# Shaping a minibinder for a DinB-like protein

A tryptophan on a loop stands out at the edge of an otherwise largely helical site on the target, a bacterial DinB-like domain-containing protein.

Target sequence: MFSIDYLDRVHARTRRVVLLVPRDDVEWAPKDGWFTFGGLVRHLAGIERWMYGETVQGRPSRYPGHDASLAAGYDADGFDATLAYYDRLHAESRAIFAGLSAERLAARCETPAGAPITVGKWLRAMLEHEAHHRGQLYLMLALRGVPTPPLYGLTSEEVQSRSGGER

Starting minibinder, 68 residues: GYAELFAEYEDEFEVYFEIAVALVIKYFGDDADKMEEIFEEMMKMAYEEEFDSVDEAEEKMEEIIEKA

The two are predicted to dock like this:
Amino acid sequence: MFSIDYLDRVHARTRRVVLLVPRDDVEWAPKDGWFTFGGLVRHLAGIERWMYGETVQGRPSRYPGHDASLAAGYDADGFDATLAYYDRLHAESRAIFAGLSAERLAARCETPAGAPITVGKWLRAMLEHEAHHRGQLYLMLALRGVPTPPLYGLTSEEVQSRSGGER
Amino acid sequence: GYAELFAEYEDEFEVYFEIAVALVIKYFGDDADKMEEIFEEMMKMAYEEEFDSVDEAEEKMEEIIEKA
């Protein structure tokens, strides 16, 4: 079930990984056809805001696609601009989602393909999509040799430090 | 197992992605093509199936690794 508290926890998990993106490699990708780090971060923010944010309100998606995730004035500054874009769009999306009543979450909206779905289920699909791309960020970080937060079978110390606000 | 480690997570689906990432990095961490192939296969399974438990999900993901 979707809730704003769950959204905030998922977002925090993703943002912790985004902060590990190497500042000198923001536009690096492991191969042709993959997002760059920056592209993936902008994609997450953009699809949340312009597809999910619009469709849960009964409006058509305004997400312009993968290439538009790379289009922002922030690319010139690399990491800091990408993070500012990510944070700004998420704040806008969060405000939209926080305004959804329980009645609206149970009501239907349409996917971009025109398929009916409840708003709550659609937002759960959004969070699954975010987790999927967070996994891809982990893989890209591993390929670049960047230490990542411990996962299954690593350490309990990372769990303890999750609230520290560390880099 | 995993259920105890991730007991505070609100959605088992979040746990599935973390298991998939951990396993793929463990076994294929220096092979970009293999990591992509196997991670996407695990994700397709997680989207398409409903697991009875976190342990079942791990077992099925480990089966994908064994066949790779």
């Amino acid at each position: 079930m979707f809730s704003i508290d769950y959204l905030d926890r998922v977002h925090a998990r993703t943002r912790r990984v985004v902060l590990l993106v190497p500042r000198d490699d923001v536009e690096w990708a492991p191969k042709d056809g993959w997002f760059t780090f920056g592209g993936l971060v902008r994609h997450l923010a953009g699809i949340e805001r312009w597809m999910y944010g619009e469709t849960v309100q009964g409006r058509p998606s305004r997400y312009p696609g993968h290439d538009a995730s790379l289009a922002a004035g922030y690319d010139a500054d690399g990491f800091d601009a990408t993070l500012a874009y990510y944070d700004r769009l998420h704040a806008e999306s969060r405000a939209i989602f926080a305004g959804l009543s329980a009645e609206r979450l149970a009501a239907r909206c349409e996917t971009p393909a025109g398929a009916p779905i409840t708003v709550g289920k659609w937002l759960r699909a959004m969070l699954e999509h975010e987790a999927h791309h967070r996994g891809q960020l982990y893989l890209m970080l591993a390929l670049r040799g960047v230490p990542t937060p411990p996962l299954y079978g690593l350490t309990s110390e990372e769990v303890q430090s999750r609230s520290g606000g560390e880099r | 197992g995993y259920a105890e480690l991730f007991a505070e997570y609100e959605d088992e689906f979040e746990v599935y992605f973390e298991i998939a990432v951990a396993l793929v990095i463990k076994y294929f961490g220096d092979d970009a093509d293999k990591m992509e192939e196997i991670f996407e296969e695990m994700m397709k399974m997680a989207y398409e199936e409903e697991f009875d438990s976190v342990d079942e999900a791990e077992e099925k993901m480990e089966e994908i690794i064994e066949k790779a």

All structures and outcomes here are computed predictions, and none was measured in an experiment. Edits always refer to the binder, and each mutant is compared with the working design, the best one so far.

## Helix 2 and the loop before it

Problem: What does p.Glu14Trp, a large aromatic in place of an acid on helix 2, do?

Solution: The calculation disfavors it. Neither the start nor this mutant has a reliable pose, so contacts cannot say why.

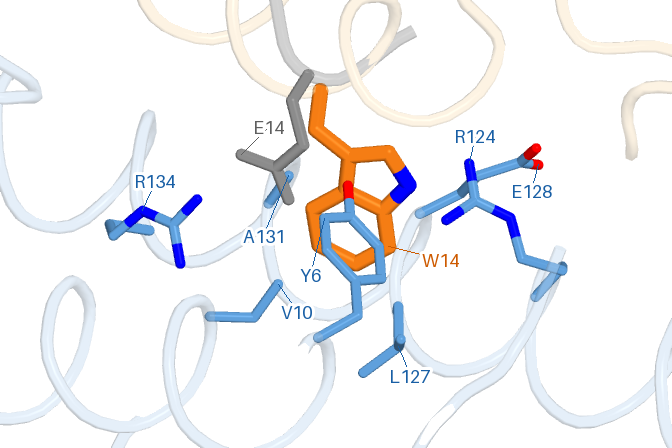
Close-up of p.Glu14Trp, with the old side chain gray, the new one orange, and target residues including Tyr6, Glu128 and Arg134 blue. Only one of the repeated predictions is pictured each time, with dashes for its possible hydrogen bonds; a bond that most other predictions lack is treated as absent in the text.

Problem: How does the smaller, branched side chain of p.Glu14Val fare?

Solution: It too is disfavored. The placement remains uncertain, though valine's low helix propensity may contribute.

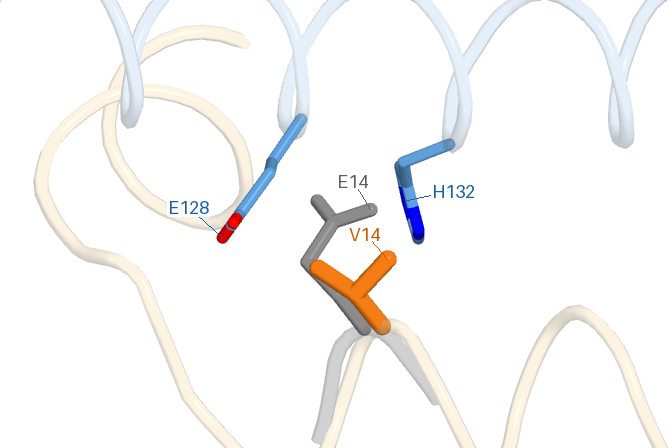
p.Glu14Val with target Glu128 and His132, the old binder laid onto the new pose.

Problem: What about p.Val21Ile/p.Ile25Arg, farther along helix 2?

Solution: The pair is disfavored. It adds bulk and a positive charge, but without a dependable pose neither can be tied to a contact.

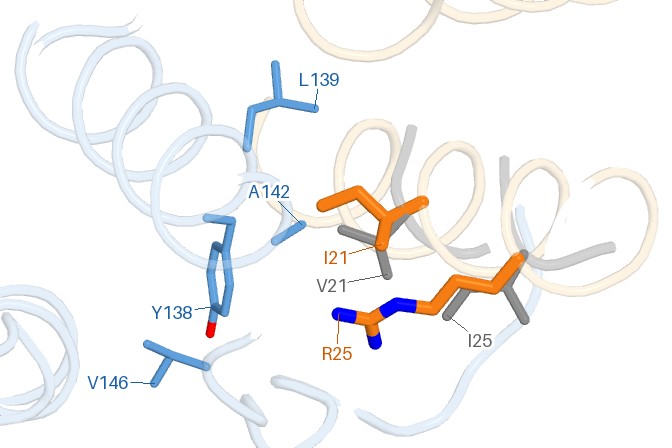
p.Val21Ile/p.Ile25Arg with target Tyr138, Leu139 and Ala142, the old binder overlaid on the new pose.

Problem: What does p.Val21Ile do alone?

Solution: The calculation disfavors this as well. One extra methylene is therefore enough to hurt, although the unsettled pose leaves the cause open.

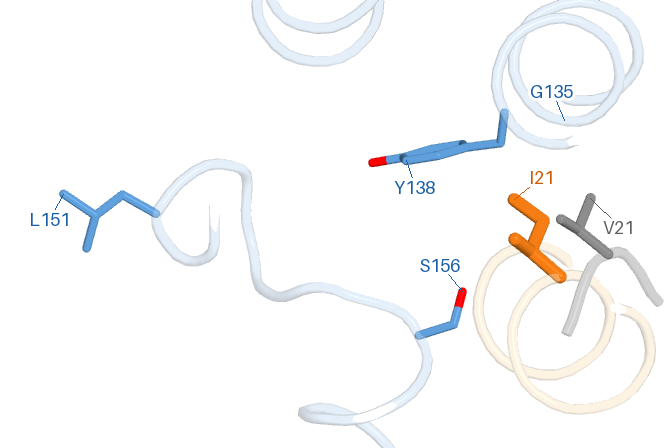
p.Val21Ile with target Gly135, Tyr138 and Leu151.

Problem: Does enlarging the next residue with p.Ala22Val matter?

Solution: The result is about level, and the start remains the working design. The binder still has no clear placement.

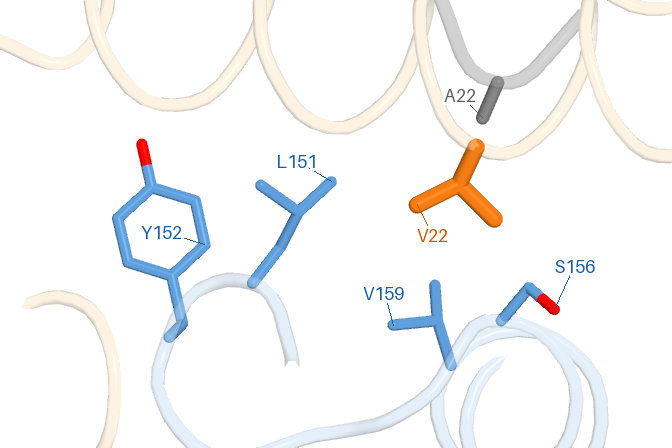
p.Ala22Val with target Leu151, Tyr152 and Val159.

Problem: What follows from p.Tyr9Met, which trades a ring in the loop for a flexible chain?

Solution: The calculation is indifferent, and the edit is left behind. Binder Met9 makes no lasting contact with the target.

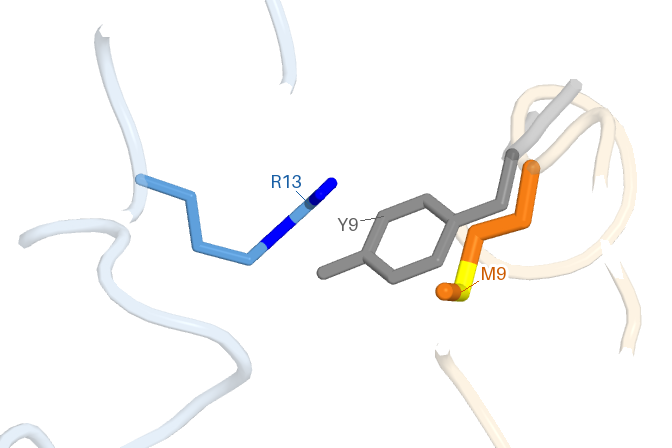
p.Tyr9Met with target Arg13.

Problem: How does the loop take the longer acid of p.Asp11Glu?

Solution: This mutant is disfavored. Charge is conserved, so length or backbone preference may matter, but there is no trustworthy pose to check.

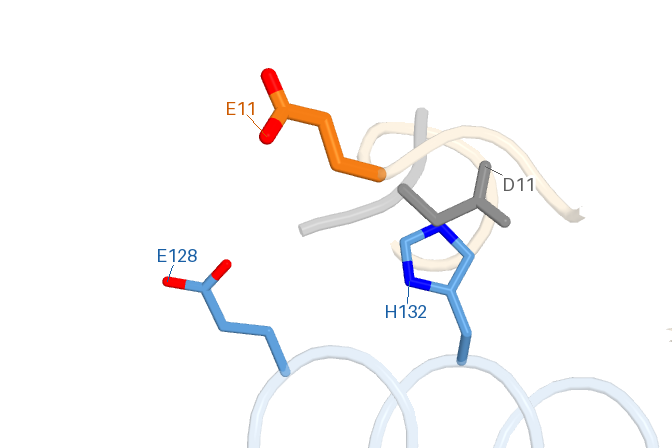
p.Asp11Glu with target Glu128 and His132, the old binder superposed on the new pose.

Problem: What happens when p.Glu14Arg reverses a charge on helix 2?

Solution: It is disfavored, again with uncertain placement. Aromatic, branched and basic replacements all trail glutamate, suggesting that the acid itself is useful.

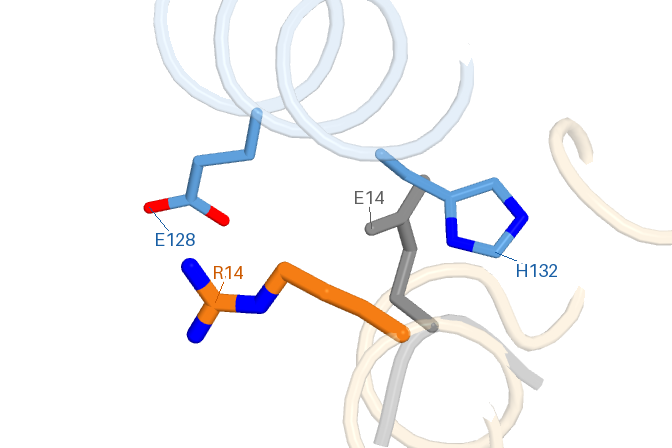
p.Glu14Arg with target Glu128 and His132, the old binder laid onto the new pose.

## Helix 3 and its neighbor, helix 2

Problem: What does adding a hydroxyl on helix 3 with p.Phe39Tyr do?

Solution: The calculation strongly favors it, and it becomes the working design. The binder now has a defined pose, in which its Tyr39 hydrogen-bonds to the backbone of target His132 and rests against target His132, Gly135, Gln136 and Leu139. Glycine's lack of a side chain probably leaves room for the ring, while the hydroxyl may fix its orientation.

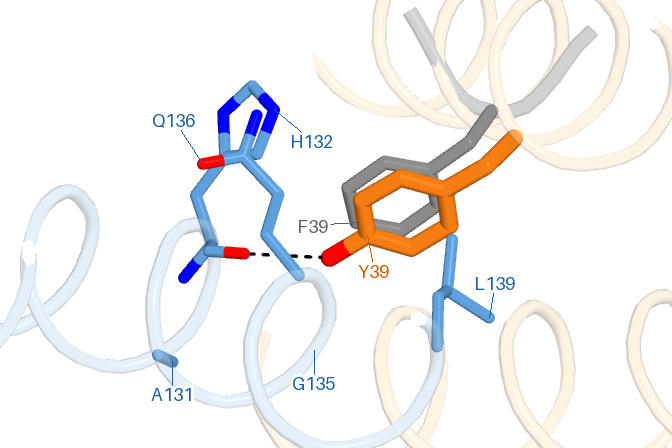
p.Phe39Tyr with target His132, Gly135, Gln136 and Leu139.

Problem: One turn earlier, how does p.Glu36Leu fare?

Solution: It is strongly favored and joins the working design. The glutamate touched only target Trp34, whereas leucine reaches target Pro30, Lys31, Trp34, Leu139 and Leu143. This largely nonpolar patch plausibly suits a hydrocarbon better than a charge that must shed water. The pose shifts, and binder Phe13 loses contact with target Ala131.

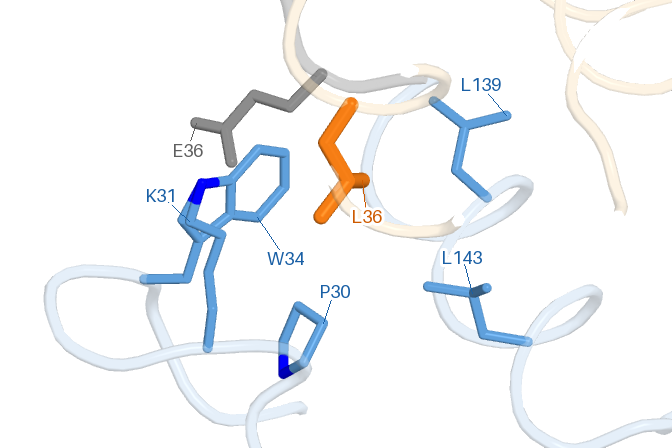
p.Glu36Leu with target Pro30, Lys31, Trp34, Leu139 and Leu143.

Problem: What comes of editing helices 2 and 3 together with p.Glu18Pro/p.Ala46Ile?

Solution: The pair is strongly disfavored. Binder Glu18 lay against target Leu151 and Tyr152, but proline holds no stable contact, nor does position 46 before or after. As the pose shifts, binder Phe17 leaves target Arg134, Gly135 and Tyr138 for His132, and new hydrogen bonds to target Leu151 and Trp34 do not compensate. Proline may distort helix 2, though this mutant does not isolate it.

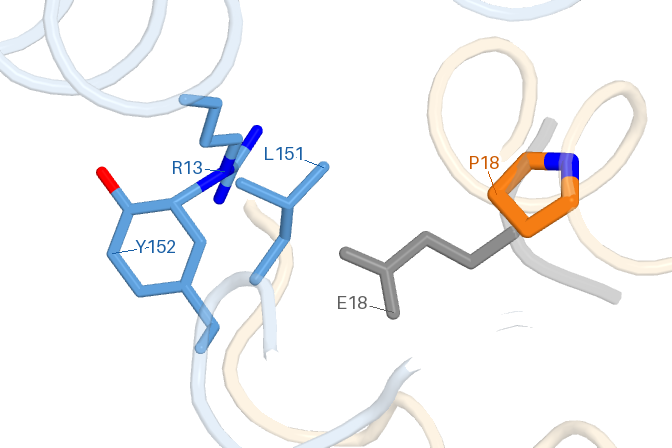
p.Glu18Pro with target Arg13, Leu151 and Tyr152.

Problem: And if p.Met43Ala/p.Ala46Ile redistributes bulk along helix 3?

Solution: The calculation favors this, and both edits are carried forward. Binder Ala43 keeps methionine's contact with target His132, while binder Ile46 newly grazes target Glu128. Elsewhere, binder Glu8 and Asp11 gain hydrogen bonds to target Arg13 and Tyr6, respectively, and Asp11 is no longer near the like charge of target Glu128. Binder Phe13 reaches target Leu127, while binder Phe17 loses target Arg134 and Gly135. A better overall fit may be the reason, but neither edit can be credited alone.

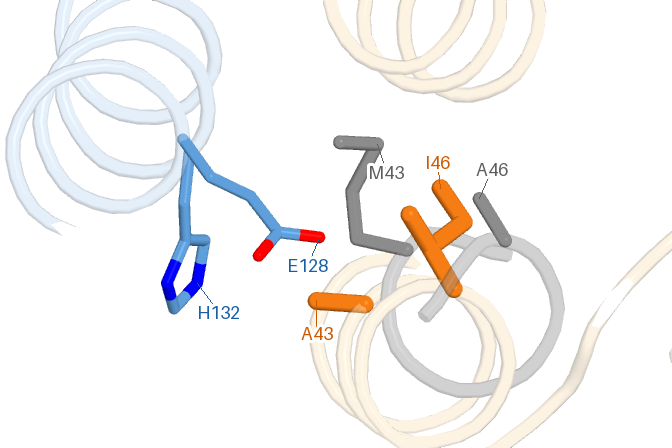
p.Met43Ala/p.Ala46Ile with target Glu128 and His132.

## The ends of the interface helices and the scaffold

Problem: What does p.Phe13Pro/p.Lys26Glu do at opposite ends of helix 2?

Solution: It leaves the ranking about unchanged and is not kept. Proline retains phenylalanine's contacts with target Arg124 and Glu128, exchanging Leu127 and Ala131 for Tyr6. Binder Glu26 loses lysine's hydrogen bond to the backbone of target Gly164 and only brushes the target's tail. Gains elsewhere, including a salt bridge from binder Glu12 to target Arg13, may offset the losses.

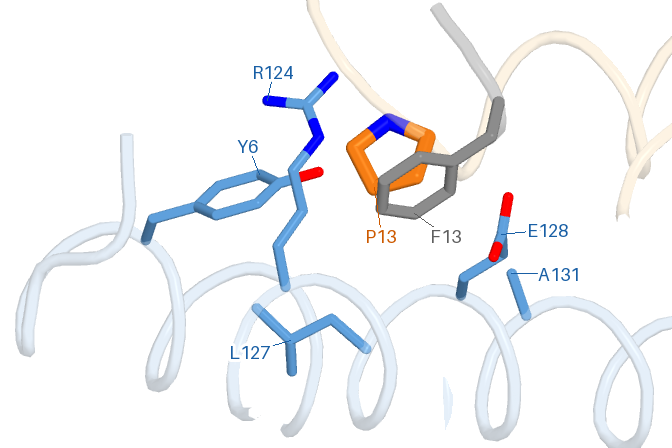
p.Phe13Pro with target Tyr6, Arg124, Leu127, Glu128 and Ala131.

Problem: How does helix 4 respond to the polar side chain of p.Ile65Gln?

Solution: The calculation strongly disfavors it. Neither side chain steadily touches the target, yet binder Asp11 loses its hydrogen bond to target Tyr6, and binder Glu18 its contact with target Leu151. Isoleucine probably supports the binder's hydrophobic core, and through it the interface.

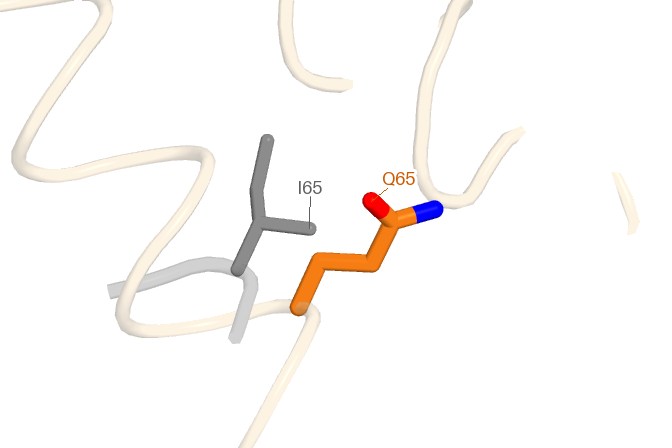
p.Ile65Gln, the old binder laid onto the new pose, with no target residue near enough to draw.

Problem: What does a hydroxyl do on helix 2, in p.Phe13Tyr?

Solution: It is neither favored nor disfavored, so phenylalanine stays. Of target Arg124, Leu127, Glu128 and Ala131, tyrosine keeps only Glu128, and binder Glu8 and Asp11 lose their hydrogen bonds. These losses do not explain the even result.

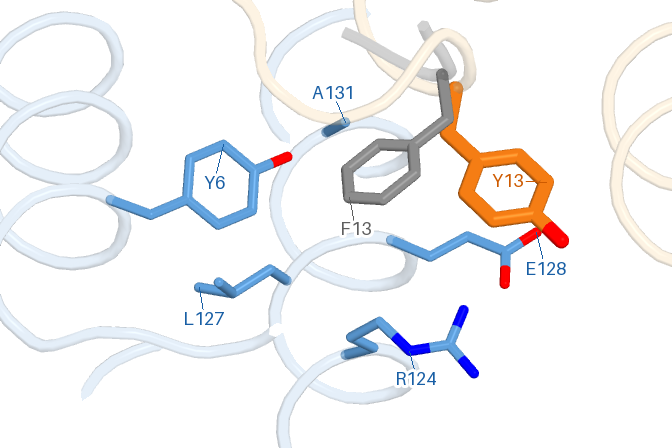
p.Phe13Tyr with target Arg124, Leu127, Glu128 and Ala131.

Problem: Does removing a charge from helix 2 with p.Lys26Asn matter?

Solution: The calculation shows no real preference, and lysine remains. A hydrogen bond to target Gln160 replaces the one to the backbone of target Gly164, and binder Asp33 gains a salt bridge with target Lys31. No particular bond seems essential at position 26.

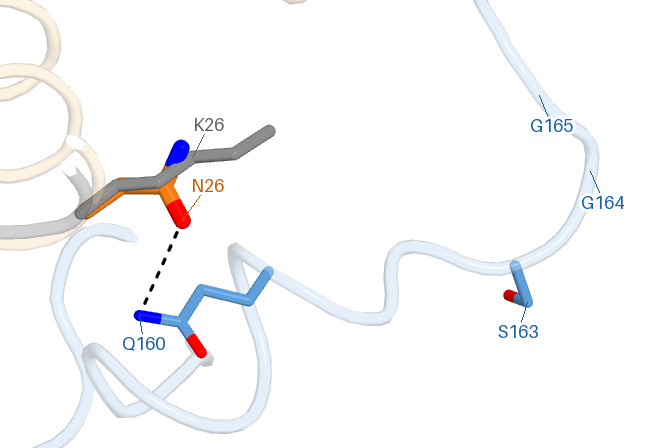
p.Lys26Asn with target Gln160, Ser163, Gly164 and Gly165.

Problem: What happens when p.Met35Ala trims a side chain on helix 3?

Solution: The mutant comes out about even and is not adopted. Methionine touched target Leu139 and Leu143, while alanine reaches only Leu139, which binder Leu36 now loses. New contacts, such as binder Ile25 with target Ala142 and binder Phe6 with target Tyr152, may compensate.

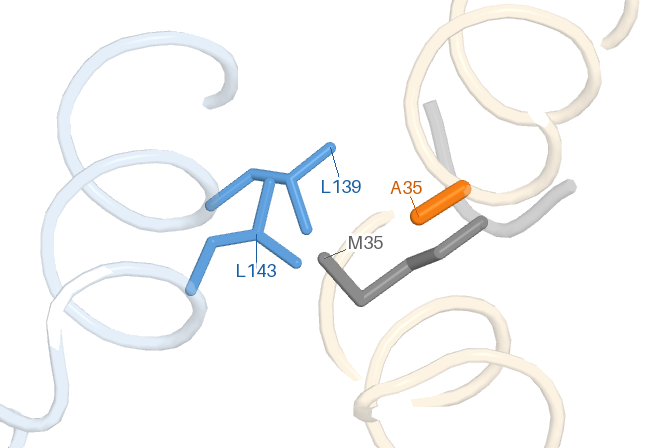
p.Met35Ala with target Leu139 and Leu143.

## The whole interface

The best design overall is p.Glu36Leu/p.Phe39Tyr/p.Met43Ala/p.Ala46Ile. It is strongly favored over the start, and its interface is predicted with confidence.

Final sequence: GYAELFAEYEDEFEVYFEIAVALVIKYFGDDADKMLEIYEEMAKMIYEEEFDSVDEAEEKMEEIIEKA

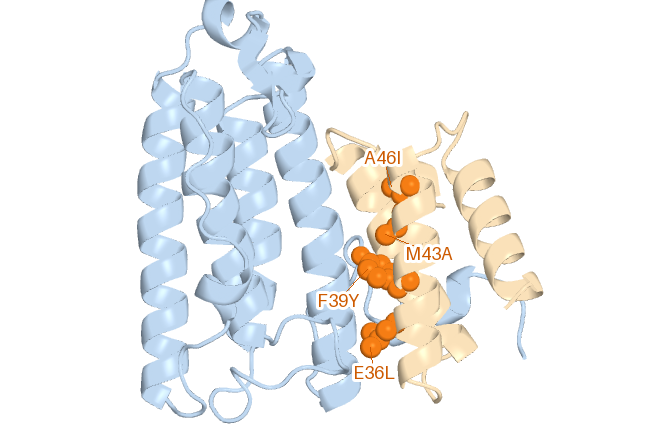
The final complex, with the target pale blue, the binder pale orange and side chains that differ from the start as orange spheres.

On helix 3, the predictions favor tyrosine at binder position 39, bonded to the backbone of target His132, and a nonpolar leucine at 36, between target Trp34 and Leu143. They also favor alanine at 43 paired with isoleucine at 46.

Acids suit the target's arginines in the final model: binder Asp11 pairs with target Arg124, and binder Glu14 with target Arg13 and Arg134. The binder's compact Val21 fits against target Gly135, Tyr138 and Leu139. These contacts may explain why replacements there were disfavored, although those edits were made before a reliable pose existed.

Binder positions 13, 26 and 35 tolerate the changes tried. The predictions argue against removing the acid at 14, lengthening it at 11, enlarging valine to isoleucine at 21, making position 65 polar and, probably, placing proline in the middle of helix 2.